# Substitutions in an antibody Fv against a CHC2 zinc finger protein

## The starting design

The starting design was an antibody Fv modelled against a CHC2 zinc finger domain-containing protein from Pelagicoccus sp. SDUM812002, possibly a single domain of it.

Target sequence: MGKYVNKDSVLRIKKAVEICDHIQSQFPLRRDGELLRGCSPFCGDPRNQCLAVDRTKQRFRCERTGIAGDVIEFEMRSNGIEFVEAVEMLALEYDVYIEYGRTRGFENRRRLNRQ

Starting Fv: VH: QVQLKESGPGLVAPSQSLSITCTVSGFSLTDYHVNWVRQPPGKGLEWLGMIRATGFTFYNSALKSRLSISKDNSKSQVFLKMNSLHTDDTARYYCARNGMRVMAYWGQGTTLTVSS VL: DIQMTQSPASLSASVGETVTITCRASGNVYNSLAWYQQKQGKSPQLLVYYASFLADGVPSRFSGSGSGTQYSLKINSLQPEDFGSYYCQHFRHPTRTFGGGTKLEIK

Backbone model:
Amino acid sequence: MGKYVNKDSVLRIKKAVEICDHIQSQFPLRRDGELLRGCSPFCGDPRNQCLAVDRTKQRFRCERTGIAGDVIEFEMRSNGIEFVEAVEMLALEYDVYIEYGRTRGFENRRRLNRQ
Amino acid sequence: QVQLKESGPGLVAPSQSLSITCTVSGFSLTDYHVNWVRQPPGKGLEWLGMIRATGFTFYNSALKSRLSISKDNSKSQVFLKMNSLHTDDTARYYCARNGMRVMAYWGQGTTLTVSS
Amino acid sequence: DIQMTQSPASLSASVGETVTITCRASGNVYNSLAWYQQKQGKSPQLLVYYASFLADGVPSRFSGSGSGTQYSLKINSLQPEDFGSYYCQHFRHPTRTFGGGTKLEIK
């Protein structure tokens, strides 16, 4: 029985975290036309600058591996962690309030009978 | 050009508190994380903690109760405070900036001796 | 916290030899592993990040490998300037832990 973060909390994370600034604090990026580019933690070829980050779309892409997504996906894949852990880390770092789904067994029959 | 320089008291008595300052240049503390690492004489490296660009901190769990890391972005300074010093806290203390999630740029370190 | 067990603690080798230093993590670090070199009296310097990527300016005789809990640093054709200490470090968020270090002596 795992917990999960509700949709509104995920949207709050994406609103609070600017992907280019977040990634740039850990991985060097430079402007290349409409994108920011840098060495990808996914492919590791410093000559090719495989990581592309789109400020308008708030998404990243590693052009060598095809790994792509939003800032939550970036944290999952670059840290080797699951979705809930990535959301929790971002929430702590950016001081975002998050809410969990009803997965802790709080809705089991024993709890309902106690009402 | 990225530079980090540590400065501290040099000598401190046991049970007192340590305060070391890392002064940075060539980058903004609002853009990068900074780590603290120490190395006792003749021994290996020990990670103490990190302050992230946002100001959020993480600590070595064994030392967490005695450590505090803070910063002043406008002065380009990061601060390490450690309470209740013991003689085995004698070490060279380094600050280091992240790059690719690893400590890519290091200061020269400053030596702290804890002695009666 | 994930602990790093580094071996050997010390190593003597001649110029031109190939040496291997190993690190074992107490839990999977998902290639979030770095290697640092520290020459006598100097600050550490990054050699390898994400297990196998060489930092800028690092000679190609250095290579990192491994996955999961087992990682290695290999130095081919050892040079006199390679003398010093070597440390592995995991950086699986939120913490970092260094290995105990390997002192490499040339001769």
């Amino acid at each position: 029985m795992g917990k999960y973060v509700n949709k509104d909390s995920v949207l709050r994370i994406k609103k609070a975290v600017e992907i280019c600034d977040h990634i740039q604090s850990q991985f060097p990026l430079r402007r290349d036309g409409e994108l920011l580019r840098g060495c990808s933690p996914f492919c590791g070829d410093p000559r090719n600058q495989c990581l592309a980050v789109d400020r308008t779309k708030q998404r990243f892409r590693c052009e060598r591996t095809g790994i792509a997504g939003d800032v939550i996906e970036f944290e999952m894949r670059s840290n080797g962690i699951e979705f809930v852990e990535a959301v929790e880390m971002l929430a702590l770092e950016y001081d975002v309030y998050i809410e969990y789904g009803r997965t802790r067994g709080f809705e089991n029959r024993r709890r309902l009978n106690r009402q | 050009q990225v530079q980090l320089k540590e400065s501290g008291p040099g000598l401190v008595a046991p049970s007192q508190s340590l305060s070391i300052t890392c002064t940075v240049s060539g980058f903004s503390l609002t853009d990068y994380h900074v780590n603290w690492v120490r190395q006792p004489p003749g021994k290996g490296l020990e990670w103490l903690g990190m302050i992230r660009a946002t100001g959020f901190t993480f600590y070595n769990s064994a030392l967490k109760s005695r450590l505090s890391i803070s910063k002043d972005n406008s002065k380009s300074q990061v601060f390490l405070k450690m309470n209740s010093l013991h003689t085995d806290d004698t070490a060279r203390y380094y600050c280091a900036r992240n790059g690719m999630r690893v400590m890519a740029y290091w200061g020269q370190g400053t030596t702290l001796t804890v002695s009666s | 916290d994930i602990q790093m067990t580094q071996s050997p603690a010390s190593l003597s080798a001649s110029v031109g030899e190939t040496v291997t230093i190993t690190c074992r993590a107490s839990g999977n670090v998902y290639n979030s592993l770095a290697w640092y070199q520290q020459k006598q009296g100097k600050s550490p310097q990054l050699l390898v990040y994400y297990a196998s990527f060489l930092a800028d300016g690092v000679p190609s005789r250095f290579s990192g490998s491994g996955s999961g809990t087992q990682y290695s640093l290999k130095i081919n054709s050892l040079q006199p300037e390679d003398f010093g200490s070597y440390y592995c470090q995991h950086f699986r968020h939120p913490t970092r832990t260094f290995g105990g270090g390997t002192k490499l002596e040339i001769k």

Binder residues carry H: or L: for the heavy or light chain, target residues have no prefix, and numbering is sequential along each chain. Structures and outcomes alike came from computational prediction, with nothing measured in an assay.

CDR-H3 lay at the centre of the site, against Gln26 and Phe27 and the helix bearing Glu75, Ser78 and Asn79. CDR-H1 touched Ser25 and Gln26, while CDR-H2 rested on the helical stretch from Leu92 to Tyr94. In the light chain, CDR-L2 covered the loop from Pro41 to Gly44, and CDR-L1 and CDR-L3 gathered around Gly80. Each design was made from, and compared with, the parent sequence, meaning the best found up to that point.

## Design 1: L:Phe53 to Tyr

L:Phe53, in CDR-L2, packed against Cys43 and Gly44, and tyrosine added a hydroxyl to its ring. The design underperformed in silico. No reliable pose emerged to show why so small a change mattered.

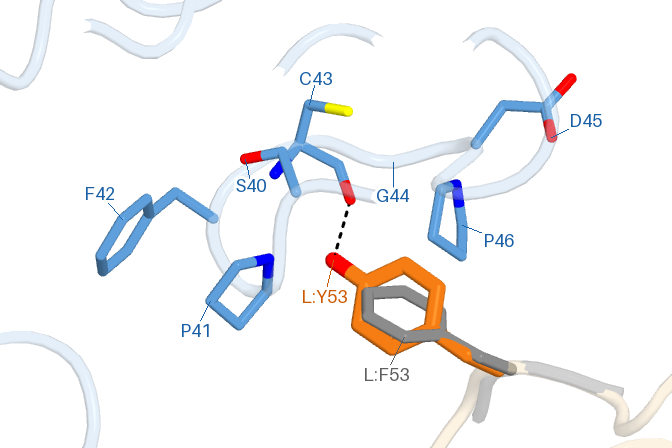
L:Phe53 to Tyr beside target residues Pro41 to Gly44, with the old side chain gray, the new one orange and the target blue. These views use one predicted model apiece and draw its polar contacts as dashes; the text follows the consensus of the predictions, so the two can differ.

## Design 2: H:His33 to Ile

H:His33, which lay against Gln26 from CDR-H1, was replaced by isoleucine. The result was a predicted loss, with the complex left uncertain. A branched hydrocarbon may have been a poor neighbour for the glutamine amide.

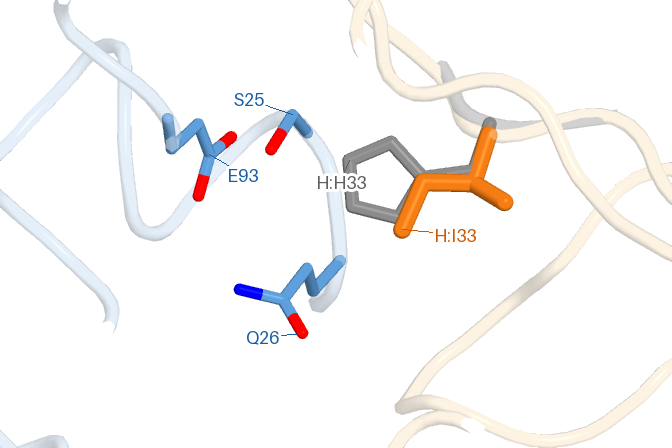
H:His33 to Ile, overlaid on the parent pose, near Ser25, Gln26 and Glu93.

## Design 3: L:Tyr50 to Leu

In CDR-L2, L:Tyr50 packed on Pro41 and hydrogen-bonded to the Ser78 backbone. With leucine there, the Fv was predicted to bind worse. Its placement was unreliable, but leucine offers neither a flat ring for the proline nor a hydroxyl, and either absence could have mattered.

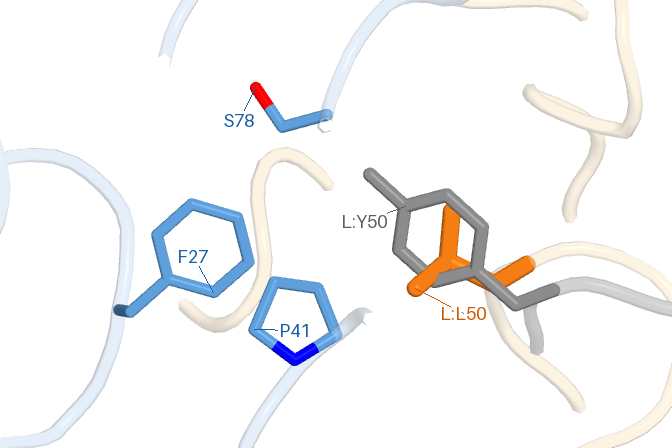
L:Tyr50 to Leu near Phe27, Pro41 and Ser78.

## Design 4: H:Asp31 to Ser, H:Ala53 to Pro and L:Phe53 to Tyr

H:Asp31 in CDR-H1 only grazed Gln24 and Ser25, H:Ala53 in CDR-H2 grazed Ser25, and L:Phe53 lay on Cys43 and Gly44. Together the substitutions underperformed in silico and gave no dependable pose. The tyrosine had already been unfavourable alone, so little could be learned about the other two.

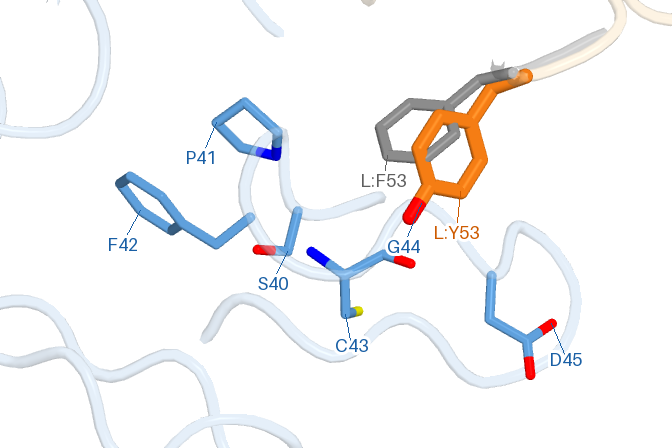
L:Phe53 to Tyr, overlaid on the parent pose, beside Ser40 to Asp45.

## Design 5: H:Arg52 to Val, H:Arg101 to Ser and L:Tyr30 to Phe

H:Arg52 in CDR-H2 formed a salt bridge with Glu93, and L:Tyr30 in CDR-L1 rested on Gly80. H:Arg101 in CDR-H3 paired with Glu75, hydrogen-bonded to Ser78 and Asn79, and packed on Gln26 and Phe27. A predicted loss followed, without a trustworthy pose. Removing both charged side chains may have contributed, although no substitution was isolated.

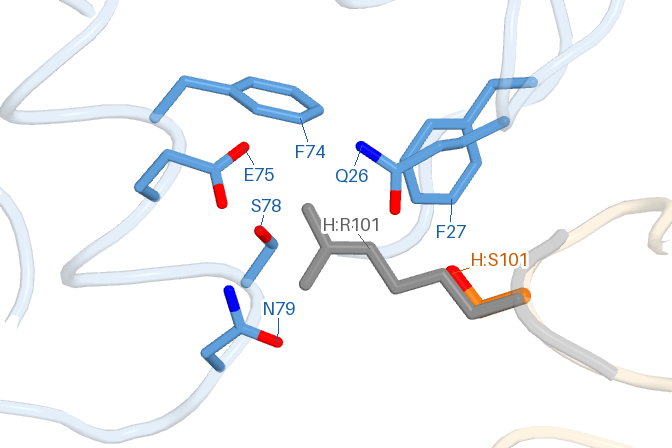
H:Arg101 to Ser, overlaid on the parent pose, among Gln26, Phe27, Glu75, Ser78 and Asn79.

## Design 6: H:Arg101 to Asn

Here H:Arg101 alone was changed, putting a short, neutral amide in the position that had reached Glu75, Ser78 and Asn79. The design outperformed the starting Fv in silico by a wide margin and became the parent sequence.

H:Asn101 gave up the salt bridge but hydrogen-bonded to Gln26, Asn79 and the Ser78 backbone, while still packing on Gln26 and Phe27. L:Arg92 also settled against Gly80. A compact side chain that both donates and accepts hydrogen bonds probably suited this amide-lined site better than a long cation.

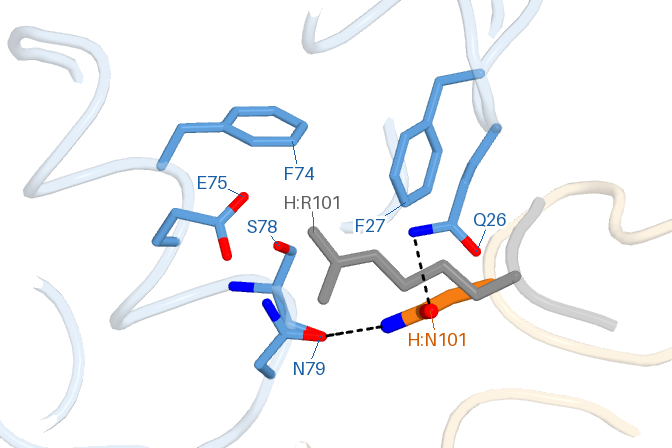
H:Arg101 to Asn among Gln26, Phe27, Glu75, Ser78 and Asn79.

## Design 7: L:Phe53 to Ile

In the new parent sequence, L:Phe53 covered Phe42, Cys43 and Gly44. Isoleucine brought a large predicted loss. It touched Pro41 and Pro46 instead, and H:Met100 came away from Pro41, although L:Tyr50 gained Phe27 and L:His93 a backbone bond to Asn79. Branching close to the backbone may have changed how the target loop was seated.

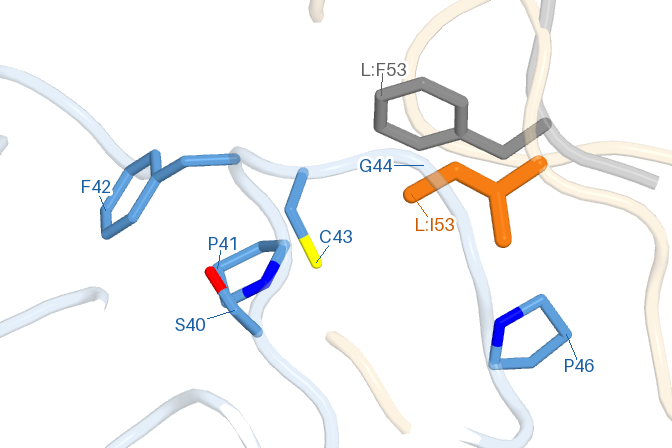
L:Phe53 to Ile against the loop spanning Pro41 to Pro46.

## Design 8: H:Tyr32 to Ser, H:Phe56 to Met and L:Tyr30 to Thr

Three aromatic residues were replaced: H:Tyr32 on Ser25, H:Phe56 of CDR-H2 on Leu92 and Glu93, and L:Tyr30 on Gly80. The combination was predicted to bind better, and all three substitutions were carried forward.

H:Ser32 scarcely reached Ser25, H:Met56 retained only Leu92, and L:Arg92 lost its packing on Gly80. L:Thr30, however, hydrogen-bonded to the Gly80 backbone. That bond or the reduced bulk might have helped, but the contributions could not be separated.

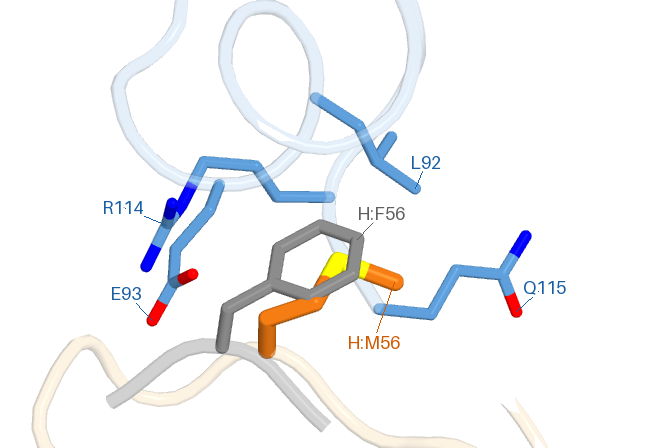
H:Phe56 to Met near Leu92, Glu93 and Arg114.

## Design 9: L:Tyr50 to Ser

L:Tyr50 now packed on Pro41 and Ser78 and retained its bond to the Ser78 backbone. Shortened to serine, it gave a design that underperformed badly in silico. The serine hardly met Pro41, and H:Asn101 lost its packing on Gln26, although L:Ser32 gained a bond to the Gly80 backbone. Taken with the leucine result, this suggested that the site needed both the ring and a hydroxyl held at its far end.

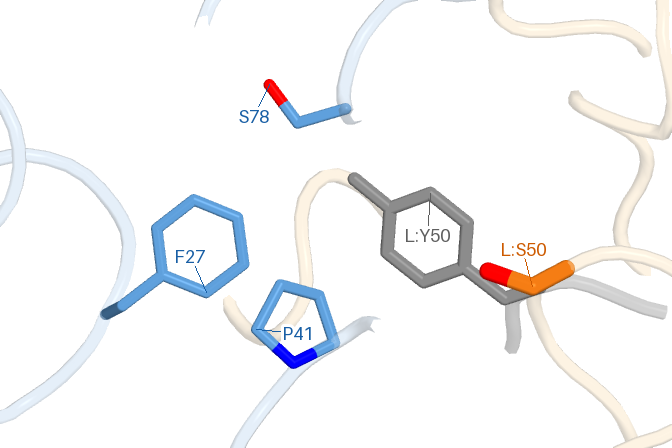
L:Tyr50 to Ser near Phe27, Pro41 and Ser78.

## Design 10: H:Gly99 to Glu, H:Asn101 to Leu and L:Arg92 to Ser

In CDR-H3, H:Gly99 brushed Gln26 and H:Asn101 bonded to Gln26, Ser78 and Asn79. L:Arg92, in CDR-L3, bonded to the Gly80 backbone, packed on Ile81 and formed a salt bridge with Glu85. The predicted loss was large, and no pose could be trusted. Leucine cannot make the asparagine's side-chain bonds and serine cannot form a salt bridge, so several causes were plausible.

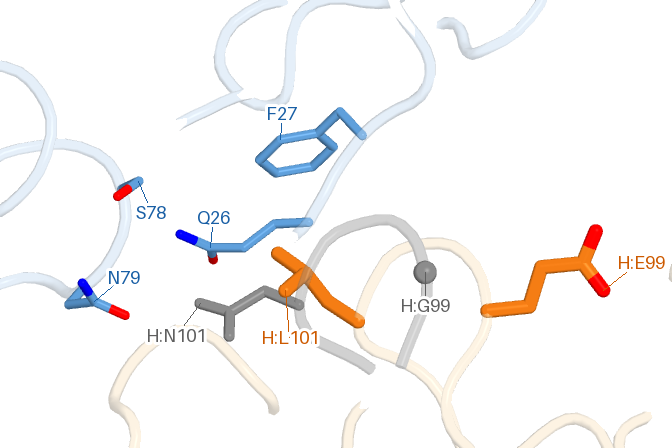
H:Asn101 to Leu and H:Gly99 to Glu near Gln26, Phe27, Ser78 and Asn79.

## Design 11: L:Arg92 to Asn

L:Arg92, with its contacts to Gly80, Ile81 and Glu85, was next changed alone. The asparagine variant was predicted to bind worse. L:Asn92 bonded to the backbone of Asn79 and Gly80, and L:Ser32 to that of Asn79, but the Ile81 and Glu85 contacts disappeared and L:His93 left Asn79 and Met89. The new bonds apparently did not compensate for the arginine's reach and charge.

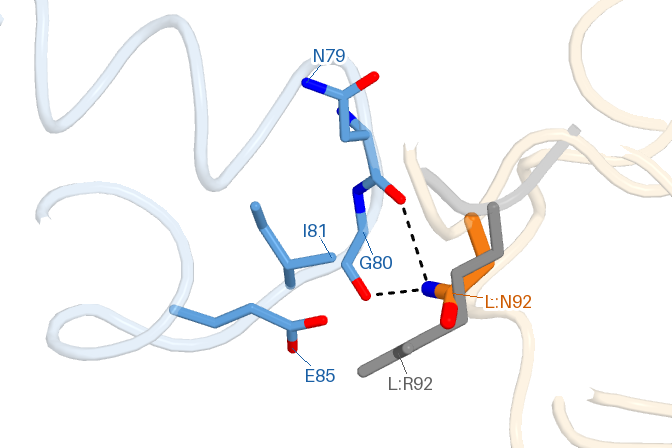
L:Arg92 to Asn near Asn79, Gly80, Ile81 and Glu85.

## Design 12: H:Arg52 to His

H:Arg52 both packed against Glu93 and paired with its charge. Histidine produced a large predicted loss and no reliable complex. Being shorter and mostly neutral, it probably could not sustain the salt bridge.

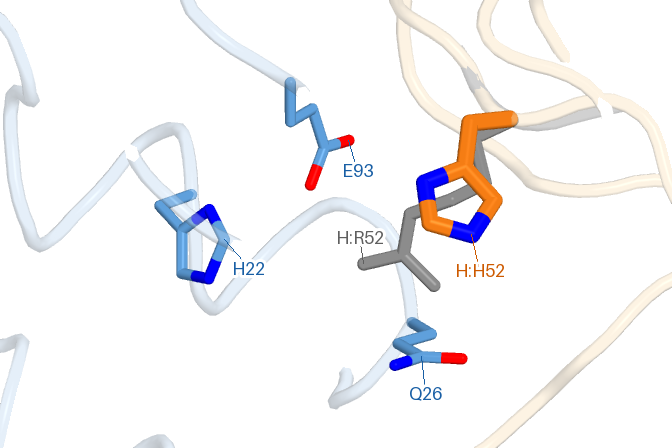
H:Arg52 to His, overlaid on the parent pose, near His22, Gln26 and Glu93.

## Design 13: H:Met56 to Phe and H:Gly99 to Trp

H:Met56, which touched Leu92, reverted to phenylalanine, while H:Gly99, in marginal contact with Gln26, became tryptophan. The pair gave a predicted gain and defined the next parent sequence.

H:Phe56 packed on Leu92, Glu93 and Arg114, and H:Trp99 reached Pro28. L:Ser32 gained a bond to the Asn79 backbone, while H:Asn101 lost contact with Phe27. Aromatic rings often pack well against proline and leucine, so the broader coverage was a likely cause, though neither substitution could be credited alone.

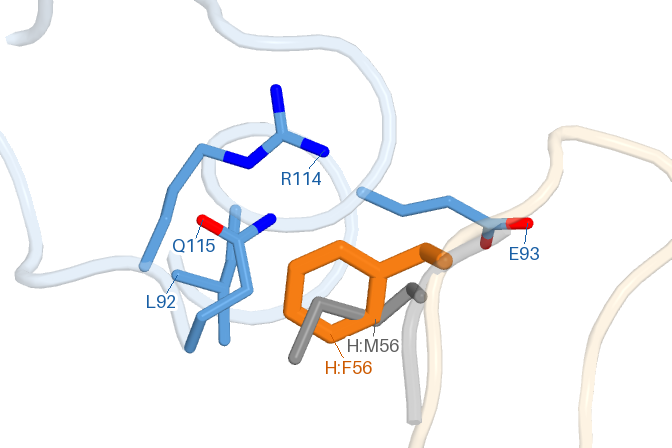
H:Met56 to Phe near Leu92, Glu93 and Arg114.

## Design 14: L:Phe53 to Leu

L:Phe53, still lying across Phe42, Cys43 and Gly44, was changed to leucine. Predicted binding was essentially unchanged, and the parent sequence was retained. Leucine touched only Gly44, and L:Thr30 lost its bond to Gly80. A ring was apparently dispensable here, and leucine may have been tolerated better than isoleucine because it branches farther from the backbone.

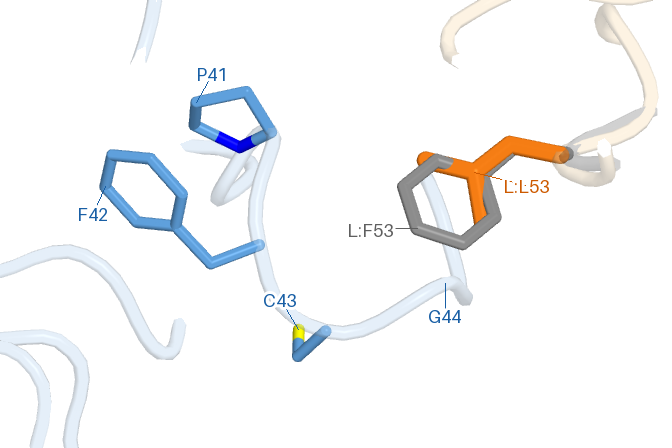
L:Phe53 to Leu beside Pro41 to Gly44.

## Design 15: L:Phe53 to Tyr

Tyrosine again replaced the phenylalanine over Phe42 to Gly44, now in the altered background. In silico it performed about as well as the parent sequence, which was kept. L:Tyr53 packed on Cys43 and Gly44 and bonded to the Phe42 backbone, while H:Phe56 lost Arg114. The contrast with design 1 suggested a dependence on the surrounding sequence, which the contacts did not explain.

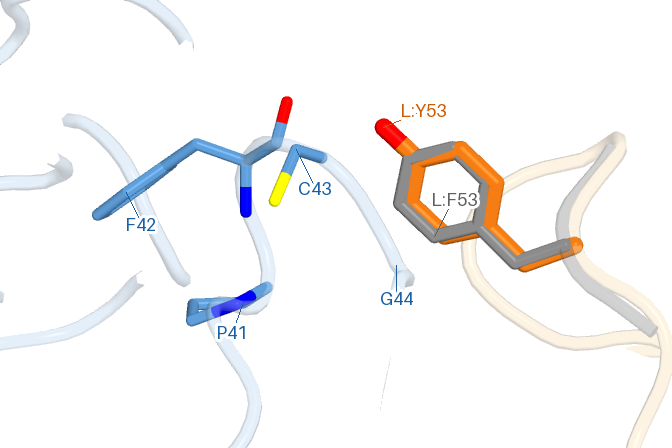
L:Phe53 to Tyr beside Pro41 to Gly44.

## Design 16: H:Asn101 to Gly and L:Arg92 to Lys

These substitutions removed the amide bonded to Gln26, Ser78 and Asn79, and shortened the cation that spanned Gly80, Ile81 and Glu85. The Fv was predicted to bind far worse and could not be placed with confidence. Emptying the central polar site was a plausible cause, but the effect of lysine alone remained unknown.

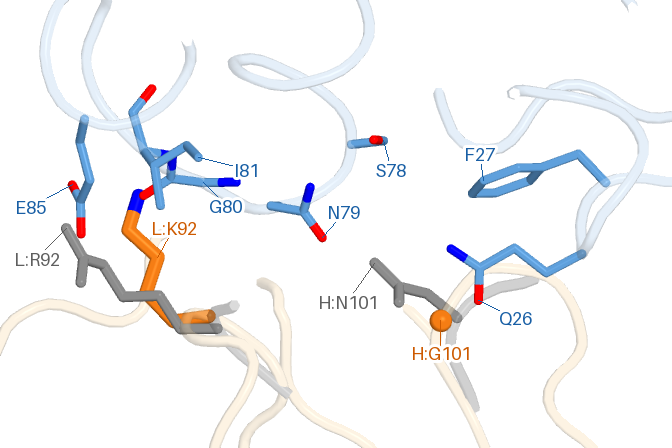
L:Arg92 to Lys and H:Asn101 to Gly, overlaid on the parent pose, near Gln26, Ser78 to Ile81 and Glu85.

## Design 17: H:Thr54 to Ala, H:Asn101 to His and L:Arg92 to Asn

H:Thr54 in CDR-H2 hydrogen-bonded to Glu93 and packed on it and Tyr94. It was changed along with H:Asn101, the partner of Gln26, Ser78 and Asn79, and L:Arg92, the partner of Gly80, Ile81 and Glu85. The design strongly underperformed in silico.

H:Ala54 kept only packing on Glu93, H:His101 lacked the bonds to Ser78 and Asn79, and L:Asn92 merely skimmed Asn79 and Gly80. Contacts also shifted elsewhere, with H:Arg52 reaching Glu75 and H:Met100 leaving Pro41. The loss probably reflected several weakened polar anchors, of which only L:Asn92 had been tested alone.

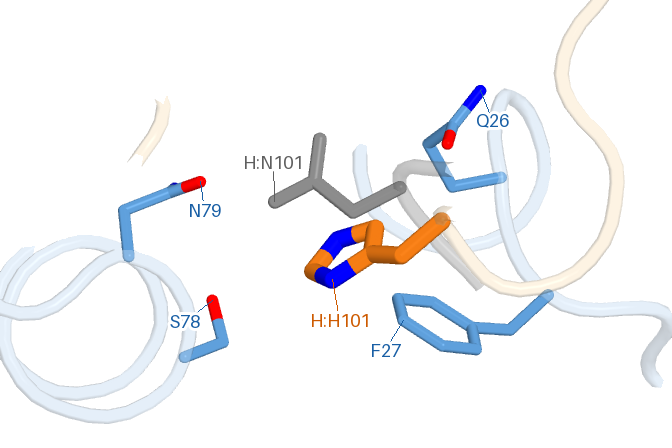
H:Asn101 to His among Gln26, Phe27, Ser78 and Asn79.

## Design 18: L:Thr30 to Ser

L:Thr30 packed on Gly80 and bonded to its backbone; serine removed its methyl group. There was no appreciable predicted gain or loss, and threonine was kept. L:Ser30 preserved the packing without the hydrogen bond, implying that this bond contributed little.

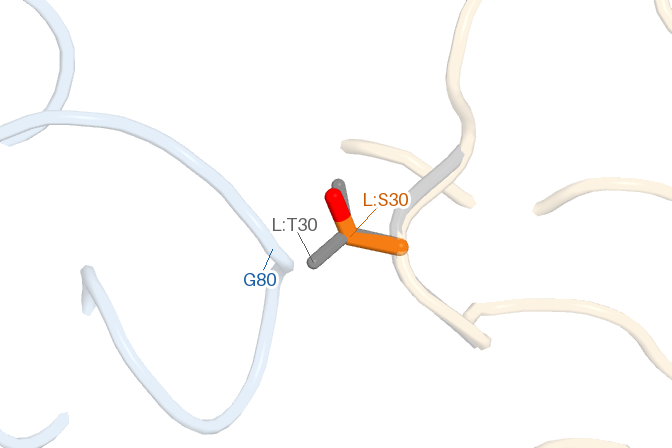
L:Thr30 to Ser beside Gly80.

## The resulting Fv

Design 13 was the best overall. It had a confidently modelled interface and was predicted to bind far better than the starting Fv, from which it differed by H:Tyr32 to Ser, H:Gly99 to Trp, H:Arg101 to Asn and L:Tyr30 to Thr.

Final Fv: VH: QVQLKESGPGLVAPSQSLSITCTVSGFSLTDSHVNWVRQPPGKGLEWLGMIRATGFTFYNSALKSRLSISKDNSKSQVFLKMNSLHTDDTARYYCARNWMNVMAYWGQGTTLTVSS VL: DIQMTQSPASLSASVGETVTITCRASGNVTNSLAWYQQKQGKSPQLLVYYASFLADGVPSRFSGSGSGTQYSLKINSLQPEDFGSYYCQHFRHPTRTFGGGTKLEIK

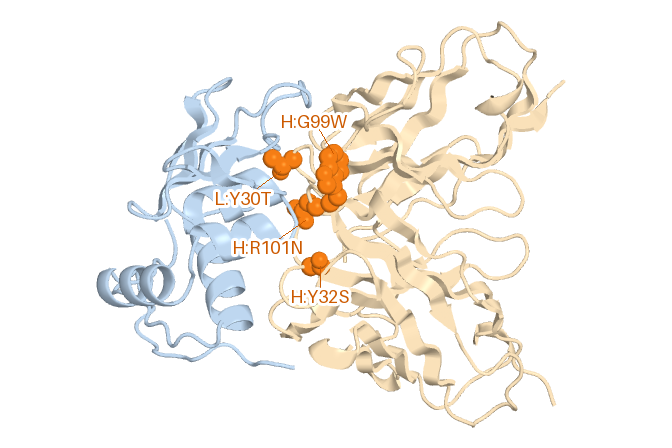
The whole final complex, with the target pale blue, the binder pale orange and the side chains that differ from the start as orange spheres.

## What the predictions favoured

At the centre, the predictions favoured a short amide at H:101 linking Gln26, Ser78 and Asn79, the only substitution to yield a gain by itself. Serine, leucine, glycine and histidine there all appeared in underperforming designs, though always with other changes. Nearby, H:His33 was preferred to isoleucine against Ser25 and Gln26. H:Met100 bonded to the Gln26 backbone and packed on Phe27, Cys39 and Pro41, but was never varied.

Around this centre, the models favoured long cations at H:Arg52 and L:Arg92, facing Glu93 and Glu85, and a tyrosine at L:50 spanning Pro41 and Ser78. Shortening any of these alone gave a predicted loss. Aromatic rings at H:56 and H:99, covering Leu92 and Pro28, and small hydroxyl residues at H:32 and L:30 were supported only as parts of combinations.

The edges were more permissive. L:30 accepted threonine or serine beside Gly80, and in the improved background L:53 accepted phenylalanine, leucine or tyrosine over the Gly44 loop. The predictions argued against isoleucine at L:53, against hydrocarbon in place of the polar residues around Gln26, and against giving up the salt bridges to Glu85 and Glu93.